# Side-chain substitutions in a minibinder against a Devosia TonB C-terminal domain-containing protein

Target, a TonB C-terminal domain-containing protein from Devosia: MTRLAPLTALAIVALLSPGAEAQEVSQVELEAFVEQVKSCWTIAPADIGSGRSVKLRVALALDGAVTDASVIDPDKSEAAQRLATGAIRAVERCAPYSFSAESYDVWKTLEVDLQP

Starting minibinder: NLDDFFMIFVRVDDPARPEKNGERRRKNYYFFYDFDDDGGYFVAPEDTSEEEAKELFEKFLAQ

This is the structural model for those sequences.
């Protein structure tokens, strides 16, 4: 009478996804986004070092195209409005941006604060 | 010295932190560039004050 225990079929559970990286935007991707926006951003000399800033809400499609870019809490001064217009133009001009589709829920809306 | 850099802050959802009151928590990436395009970055929670962010940036530069 042969009593052979079957070899344990240990399914090799490849621990391929231990974390939540699938829904997080990487620093590399954010750096590329920032570099791309910066490359299209024309900064007036008067704004450099002025302490002025502009906050944008940027909405992106899955392919990285800009679907909306708007100012958060706009300052009414003429200088701030000029800066805001230039910032929106820079963000729109350099689209599309490259991000992983797996993290779309995170980067579909970005808040960007631009301080020359 | 922050006056020698321009900055781009990007605020994104932080899925590693649990929601608070049904809202996603966020984090800030602070990217800094001098006028020769040399730069760096650091990350801090969204509730980091401006004064605290300046201190973090100064410590970053000192290294």

All structures and binding effects described here, however plausible, come from computation and have not been measured.

## 1. V12A and D37H

The first candidate carries V12A and D37H, and its predicted binding is weaker than that of the starting design, which remains the reference. In the reference, binder V12 on the first strand lies against target L30, and loop residue D37 forms a salt bridge with target K38. Alanine offers less nonpolar surface and histidine lacks the negative charge, so either could contribute. The candidate cannot be placed reliably on the target, leaving its contacts unknown.

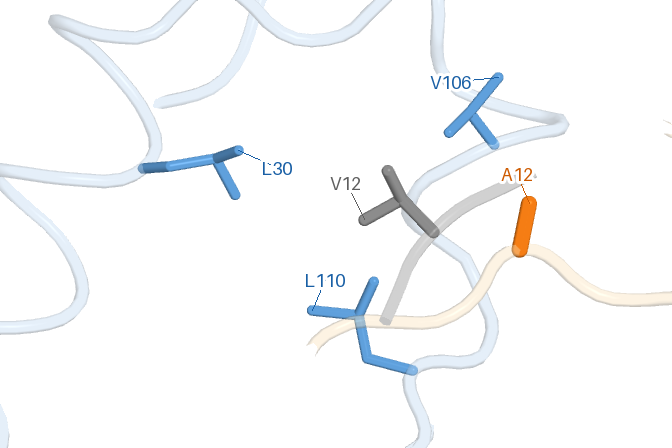
V12A near target L30, V106 and L110, with the old side chain in gray, the new one in orange and target residues in blue. Throughout, dashed lines are the polar contacts of just the one model drawn; the text follows the consensus of the predictions, so the two can differ.

## 2. Y33F

With Y33F, predicted binding is much stronger. Binder Y33, on the second strand, contacts target V34, E35 and K38 and hydrogen-bonds to E35. Phenylalanine gives up that bond but stays against V34 and K38, whose nonpolar carbons may suit a ring without a hydroxyl. Elsewhere, binder V12 reaches target L110 and binder Y41 hydrogen-bonds to target E31, while the salt bridges of binder R11 and D37 are lost. This candidate becomes the reference.

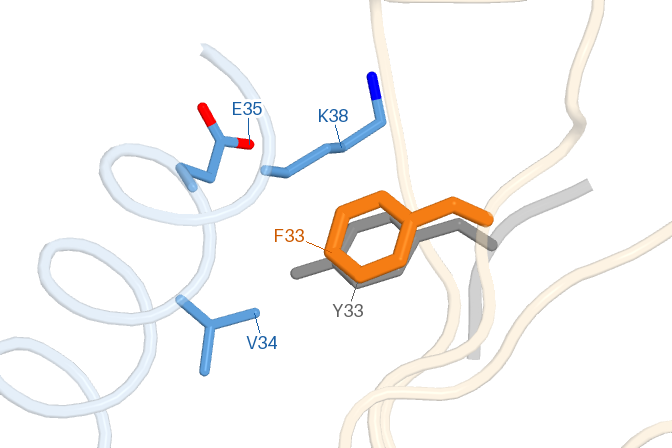
Y33F beside target V34, E35 and K38.

## 3. R24Y

R24Y makes predicted binding much weaker. Binder R24 reaches from a loop to form a salt bridge with target D105, whereas the uncharged tyrosine finds no lasting partner. The charge pair therefore appears important, and arginine is retained.

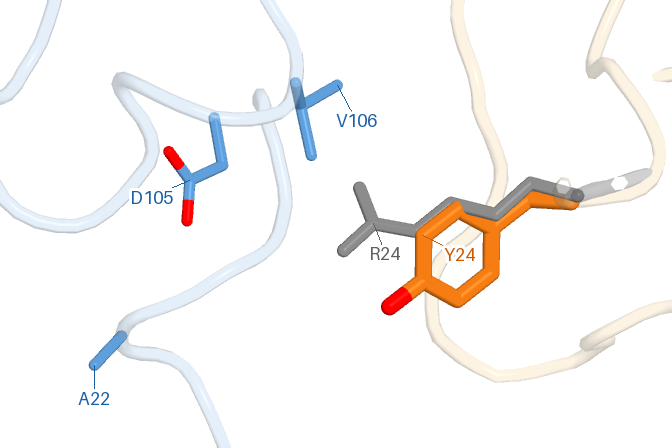
R24Y with target A22, D105 and V106.

## 4. R24E and K27R

Predicted binding is weaker when R24E and K27R are combined. The salt bridges from binder R24 to target D105 and from binder K27 to target E24 both disappear, and neither replacement engages the target. Glutamate has the wrong charge for D105, while arginine at position 27 keeps the charge but evidently does not reproduce lysine's fit. Binder P15 also leaves target E24. The reference is unchanged.

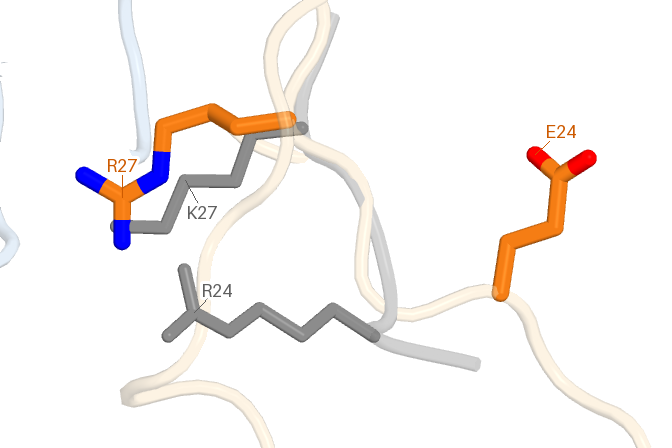
R24E and K27R with the old binder overlaid on the new pose, where no target residue is near enough to show.

## 5. F35R and G40P

The pair F35R and G40P gives stronger predicted binding. Binder loop residue F35 touches target I43, I48 and P116. Arginine keeps only I48 of these, but its backbone hydrogen-bonds to target K38. Binder G40 has no persistent contact, whereas proline rests against target E31 and E35 and may also stiffen the loop. This comparison cannot apportion the gain, and both substitutions enter the reference.

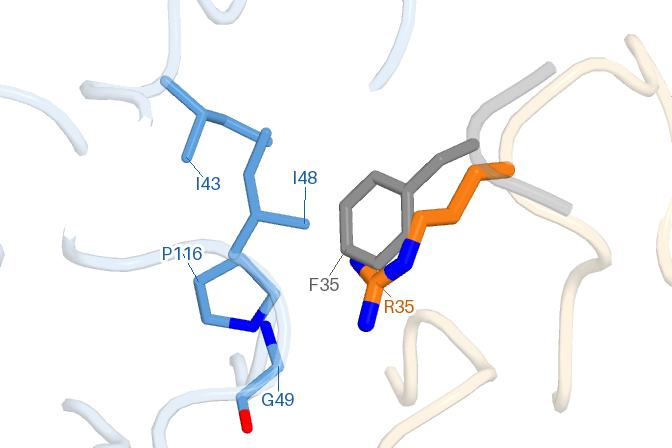
F35R with target I43, I48, G49 and P116.

## 6. D37E and E46Q

D37E with E46Q leaves predicted binding essentially unchanged. Binder position 37 now hydrogen-bonds to target K38 through its backbone, and the longer acidic side chain preserves this. In another binder loop, E46 only grazes target Q27, while glutamine forms a hydrogen bond with it. The added bond brings no net benefit, and neither substitution is kept.

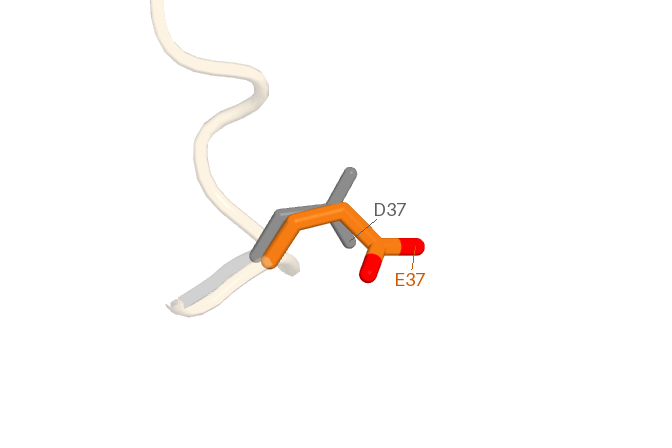
D37E, with no target residue within drawing range.

## 7. F6V and D38N

Predicted binding becomes stronger with F6V and D38N. On the binder's first strand, F6 spreads across target K38, W41, I43, Q115 and P116, while the smaller valine touches just K38 and W41. Binder loop residue D38 lies at the fringe of target E35, and asparagine instead contacts target S39. Binder K27 also gains a hydrogen bond to the backbone of target V25.

Valine favors strand geometry, and asparagine removes a negative charge near an acidic residue. Either could explain the gain, and both are carried into the new reference.

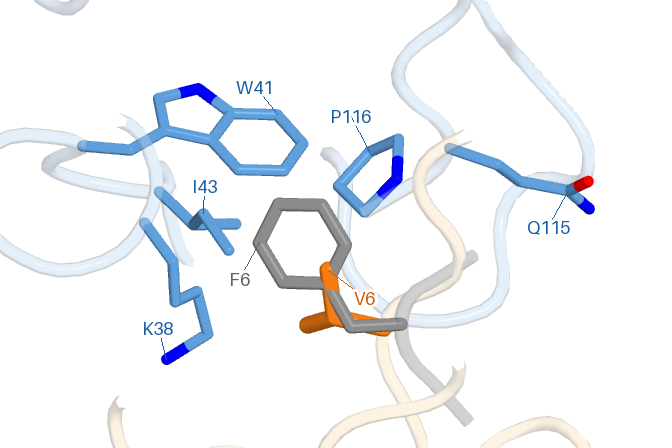
F6V with target K38, W41, I43, Q115 and P116.

## 8. R26D and D37L

A candidate with R26D and D37L shows weaker predicted binding. Binder R26, on the second strand, forms a salt bridge with target E111 that aspartate cannot make. L37 retains the backbone bond to target K38, but binder R24 loses its bridge to target D105. Charge reversal near an acidic surface is a plausible cause, although the leucine may contribute. The reference stands.

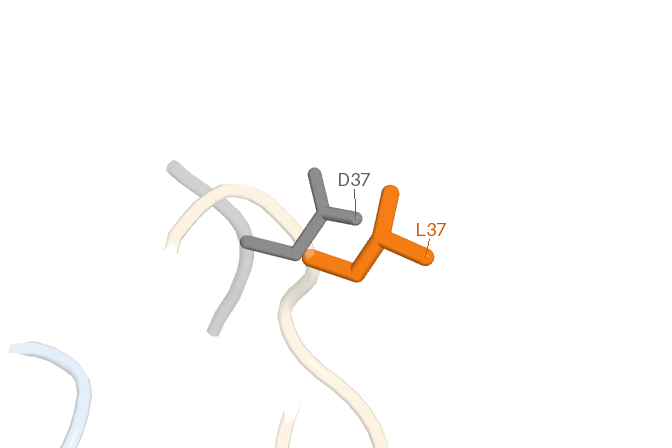
D37L, drawn without target residues because none is close enough.

## 9. K27L

K27L alone results in weaker predicted binding. Binder K27, on the second strand, pairs with target E24 and hydrogen-bonds to the backbone of target V25. Leucine can do neither, and the bridge from binder R24 to target D105 is lost as well. The lysine amino group appears to secure this end of the interface, and it is retained.

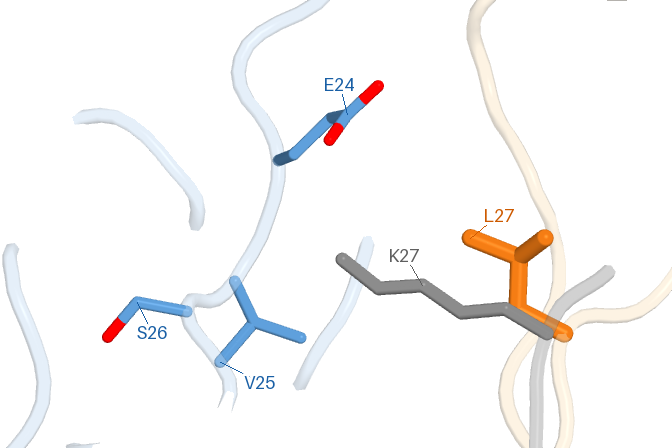
K27L beside target E24, V25 and S26.

## 10. R11Q and D34Y

Predicted binding is about the same after R11Q and D34Y. Binder R11 engages target E111 through both a backbone hydrogen bond and a salt bridge, and glutamine keeps only the backbone bond. Binder loop position 34 remains marginal to target K38 as either residue. The R11 bridge seems dispensable, perhaps because binder R26 also pairs with E111. The candidate is not adopted.

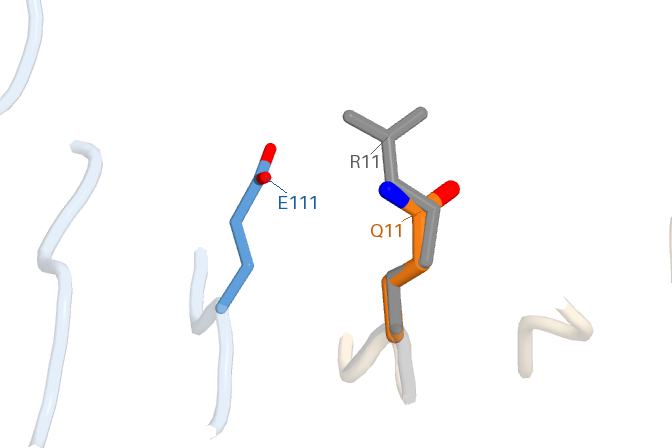
R11Q next to target E111.

## 11. F9Y and F31V

Combining F9Y with F31V yields weaker predicted binding. On the binder's first strand, Y9 preserves the backbone bond and side-chain contact of F9 with target D113 and additionally touches target E111. On the second strand, F31 covers target helix residues L30, E31 and V34, but valine reaches only V34. Reduced coverage of the helix is a likely cost, though it is not tested separately, and the R24 bridge to target D105 also lapses. Both phenylalanines stay.

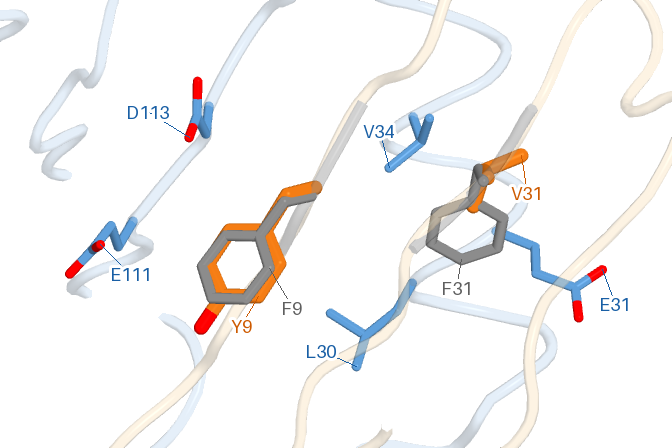
F9Y and F31V with target L30, E31, V34, E111 and D113.

## 12. Y29F and R35L

Y29F together with R35L makes predicted binding weaker. Binder F29, on the second strand, touches target Q27 and L30 as tyrosine does. Like arginine, L35 contacts target I48 and keeps the backbone bond to target K38. These direct contacts do not explain the decline, although binder K27 loses its bond to target V25 and binder P40 leaves target E35. The reference is kept.

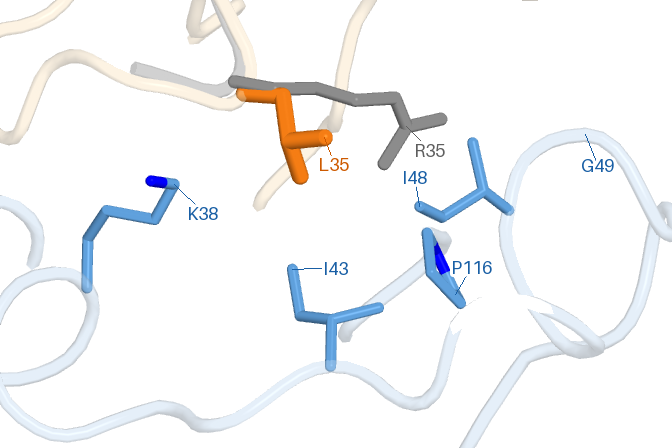
R35L with target K38, I43, I48, G49 and P116.

## 13. V12F and F31M

Much weaker predicted binding follows V12F and F31M. Binder V12 sits against target V106 and L110, and phenylalanine extends this to target L30. Binder M31 touches the same helix residues as F31. However, binder R24 loses its bridge to target D105, and binder K27 its bond to target V25. A bulky ring at position 12 may displace these neighbors, or flexible methionine may support the helix less well. Neither is carried forward.

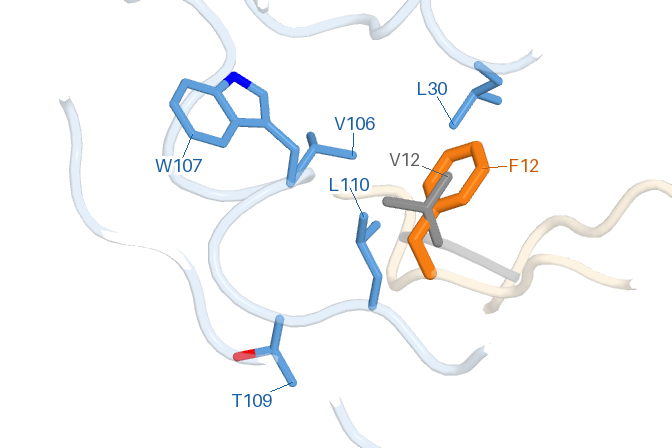
V12F among target L30, V106, W107, T109 and L110.

## 14. R35F

Restoring the original residue through R35F gives weaker predicted binding. Binder F35 keeps the backbone bond to target K38 and the contact with target I48, and adds target I43. Elsewhere, binder D3, R11 and K27 lose interactions with target G49, E111 and V25, respectively. This isolated reversal shows that arginine is preferred to phenylalanine here, though the local contacts do not reveal why. R35 stays.

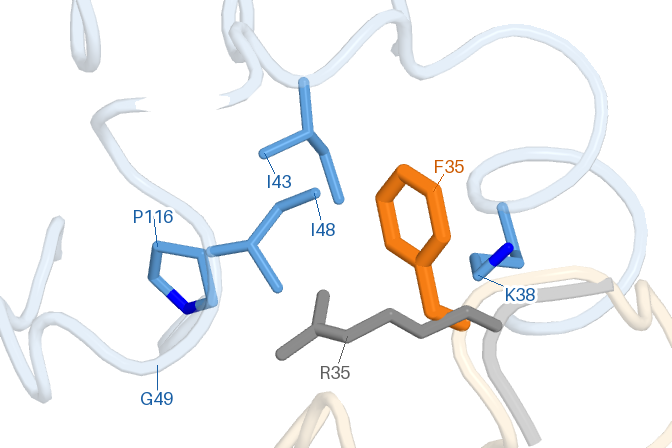
R35F near target K38, I43, I48, G49 and P116.

## 15. F5M and I8Q

With F5M and I8Q, predicted binding is much weaker. Binder loop residue F5 only brushes target P116, and methionine makes no stable contact. Binder I8, on the first strand, lies against target V34 and W41. Glutamine keeps V34, touches target L114 and Q115 and hydrogen-bonds to the Q115 backbone, but it loses W41, as does binder V6. A polar group at this hydrophobic site is the more likely cause, although the pair is not separated. The reference is unchanged.

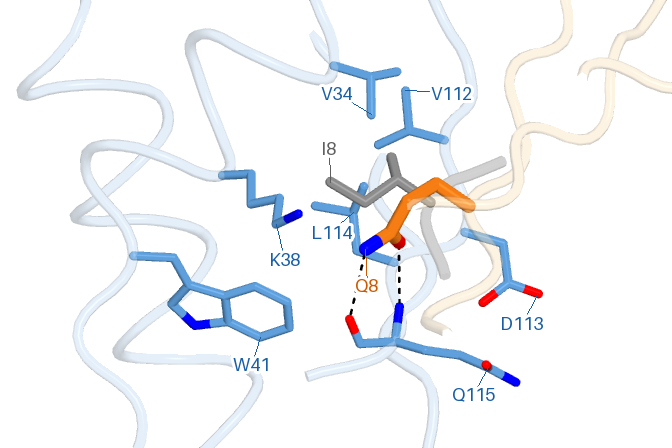
I8Q with target V34, K38, W41, L114 and Q115 among the surrounding residues.

## 16. D37Y

The single substitution D37Y leads to much weaker predicted binding. The backbone bond from binder position 37 to target K38 survives, so the local contact does not explain the result. Binder D3, R24 and K27 lose interactions with target G49, D105 and V25, respectively. Since the candidate carrying glutamate is tolerated and those carrying histidine, leucine or tyrosine fare worse, this loop may prefer an acidic residue, though only tyrosine is tested alone. D37 is retained.

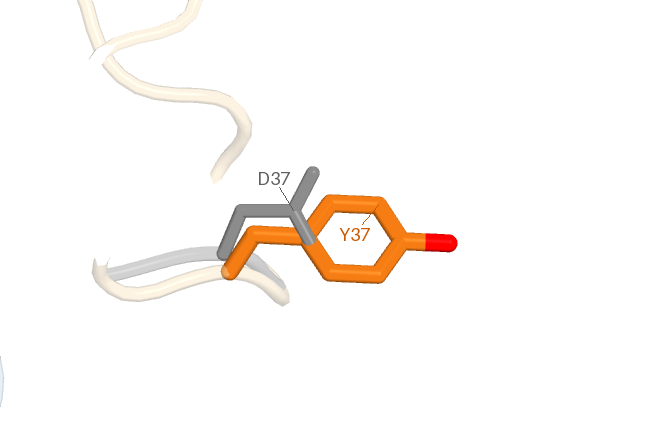
D37Y, with no target residue near enough to appear.

## 17. K27R and E50S

Predicted binding is weaker for K27R with E50S. Arginine at binder position 27 again fails to engage the target, losing both the E24 salt bridge and the V25 backbone bond. Serine removes the negative charge that E50, in the binder's helix, holds near target D113, but any relief is insufficient. The result suggests that lysine's shape matters as well as its charge, and the reference stands.

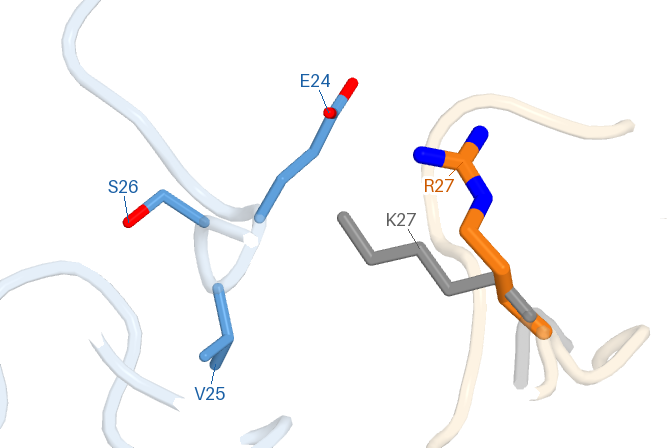
K27R beside target E24, V25 and S26.

## 18. F5E

F5E produces weaker predicted binding. Binder F5 is peripheral to target P116, and glutamate is similarly peripheral to Q115 and P116, so direct contacts offer little explanation. The effect may be indirect, as binder K27 loses its bond to target V25 and binder P40 leaves target E35. Phenylalanine is kept.

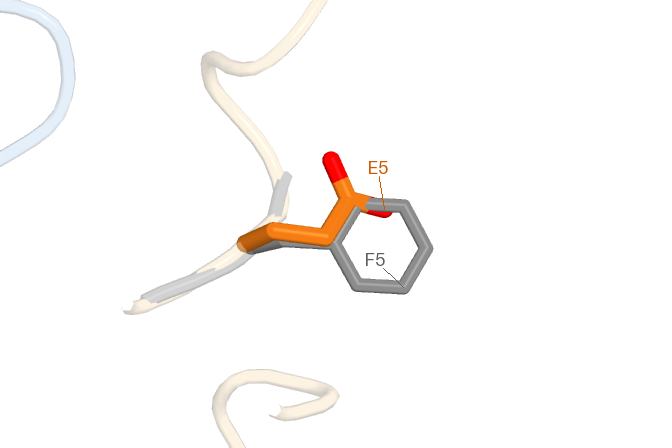
F5E, with the target too distant for any residue to be drawn.

## 19. P15D and V43K

P15D and V43K together give weaker predicted binding. Binder loop residue P15 touches target E24 and V106, whereas aspartate contacts neither and may be repelled by E24. On the binder's third strand, V43 hardly reaches the target, but lysine forms a salt bridge with target E31. This does not compensate for the losses, which include the R24 bridge to target D105 and the K27 bond to target V25. The candidate is set aside.

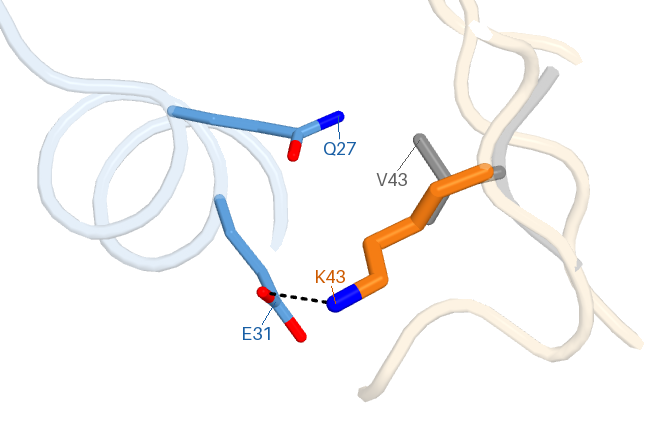
V43K with target Q27 and E31.

## Final design and what the target favors

The best design is candidate 7, which carries F6V, Y33F, F35R, D38N and G40P. Its predicted binding is much stronger than that of the starting design, and its interface is modelled with confidence.

Final minibinder: NLDDFVMIFVRVDDPARPEKNGERRRKNYYFFFDRDDNGPYFVAPEDTSEEEAKELFEKFLAQ

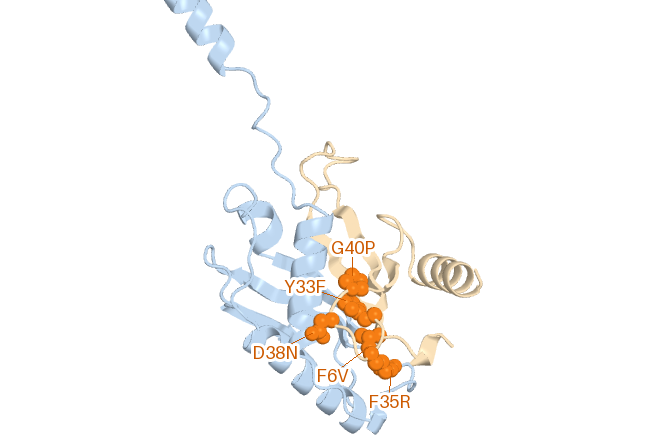
The final complex, with the target in pale blue, the binder in pale orange and the side chains that differ from the start as orange spheres.

The predictions favor a binder whose first strand pairs with the target's, joining the backbones of binder M7, F9 and R11 to target Q115, D113 and E111. Compact hydrophobic side chains at binder positions 6, 8, 10 and 12 meet a surface that includes target F33, V34, W41, V106 and L110. Aromatic residues at binder positions 29, 31 and 33 cover the target helix from Q27 to K38, with phenylalanine strongly preferred to tyrosine at 33.

The target's acidic residues favor positive partners: binder R24 for D105, lysine specifically at 27 for E24 and the V25 backbone, and probably R26 for E111. In the binder's loops, the predictions support F5, R35 and an acidic residue at 37, while P15, N38 and P40 have support only from paired substitutions.

The predictions argue against removing these positive charges or placing tyrosine at binder position 37. With less certainty, they also disfavor a polar residue at 8, a bulky one at 12 and a small one at 31. An added hydrogen bond or salt bridge does not by itself ensure stronger predicted binding, particularly when established contacts are lost with it.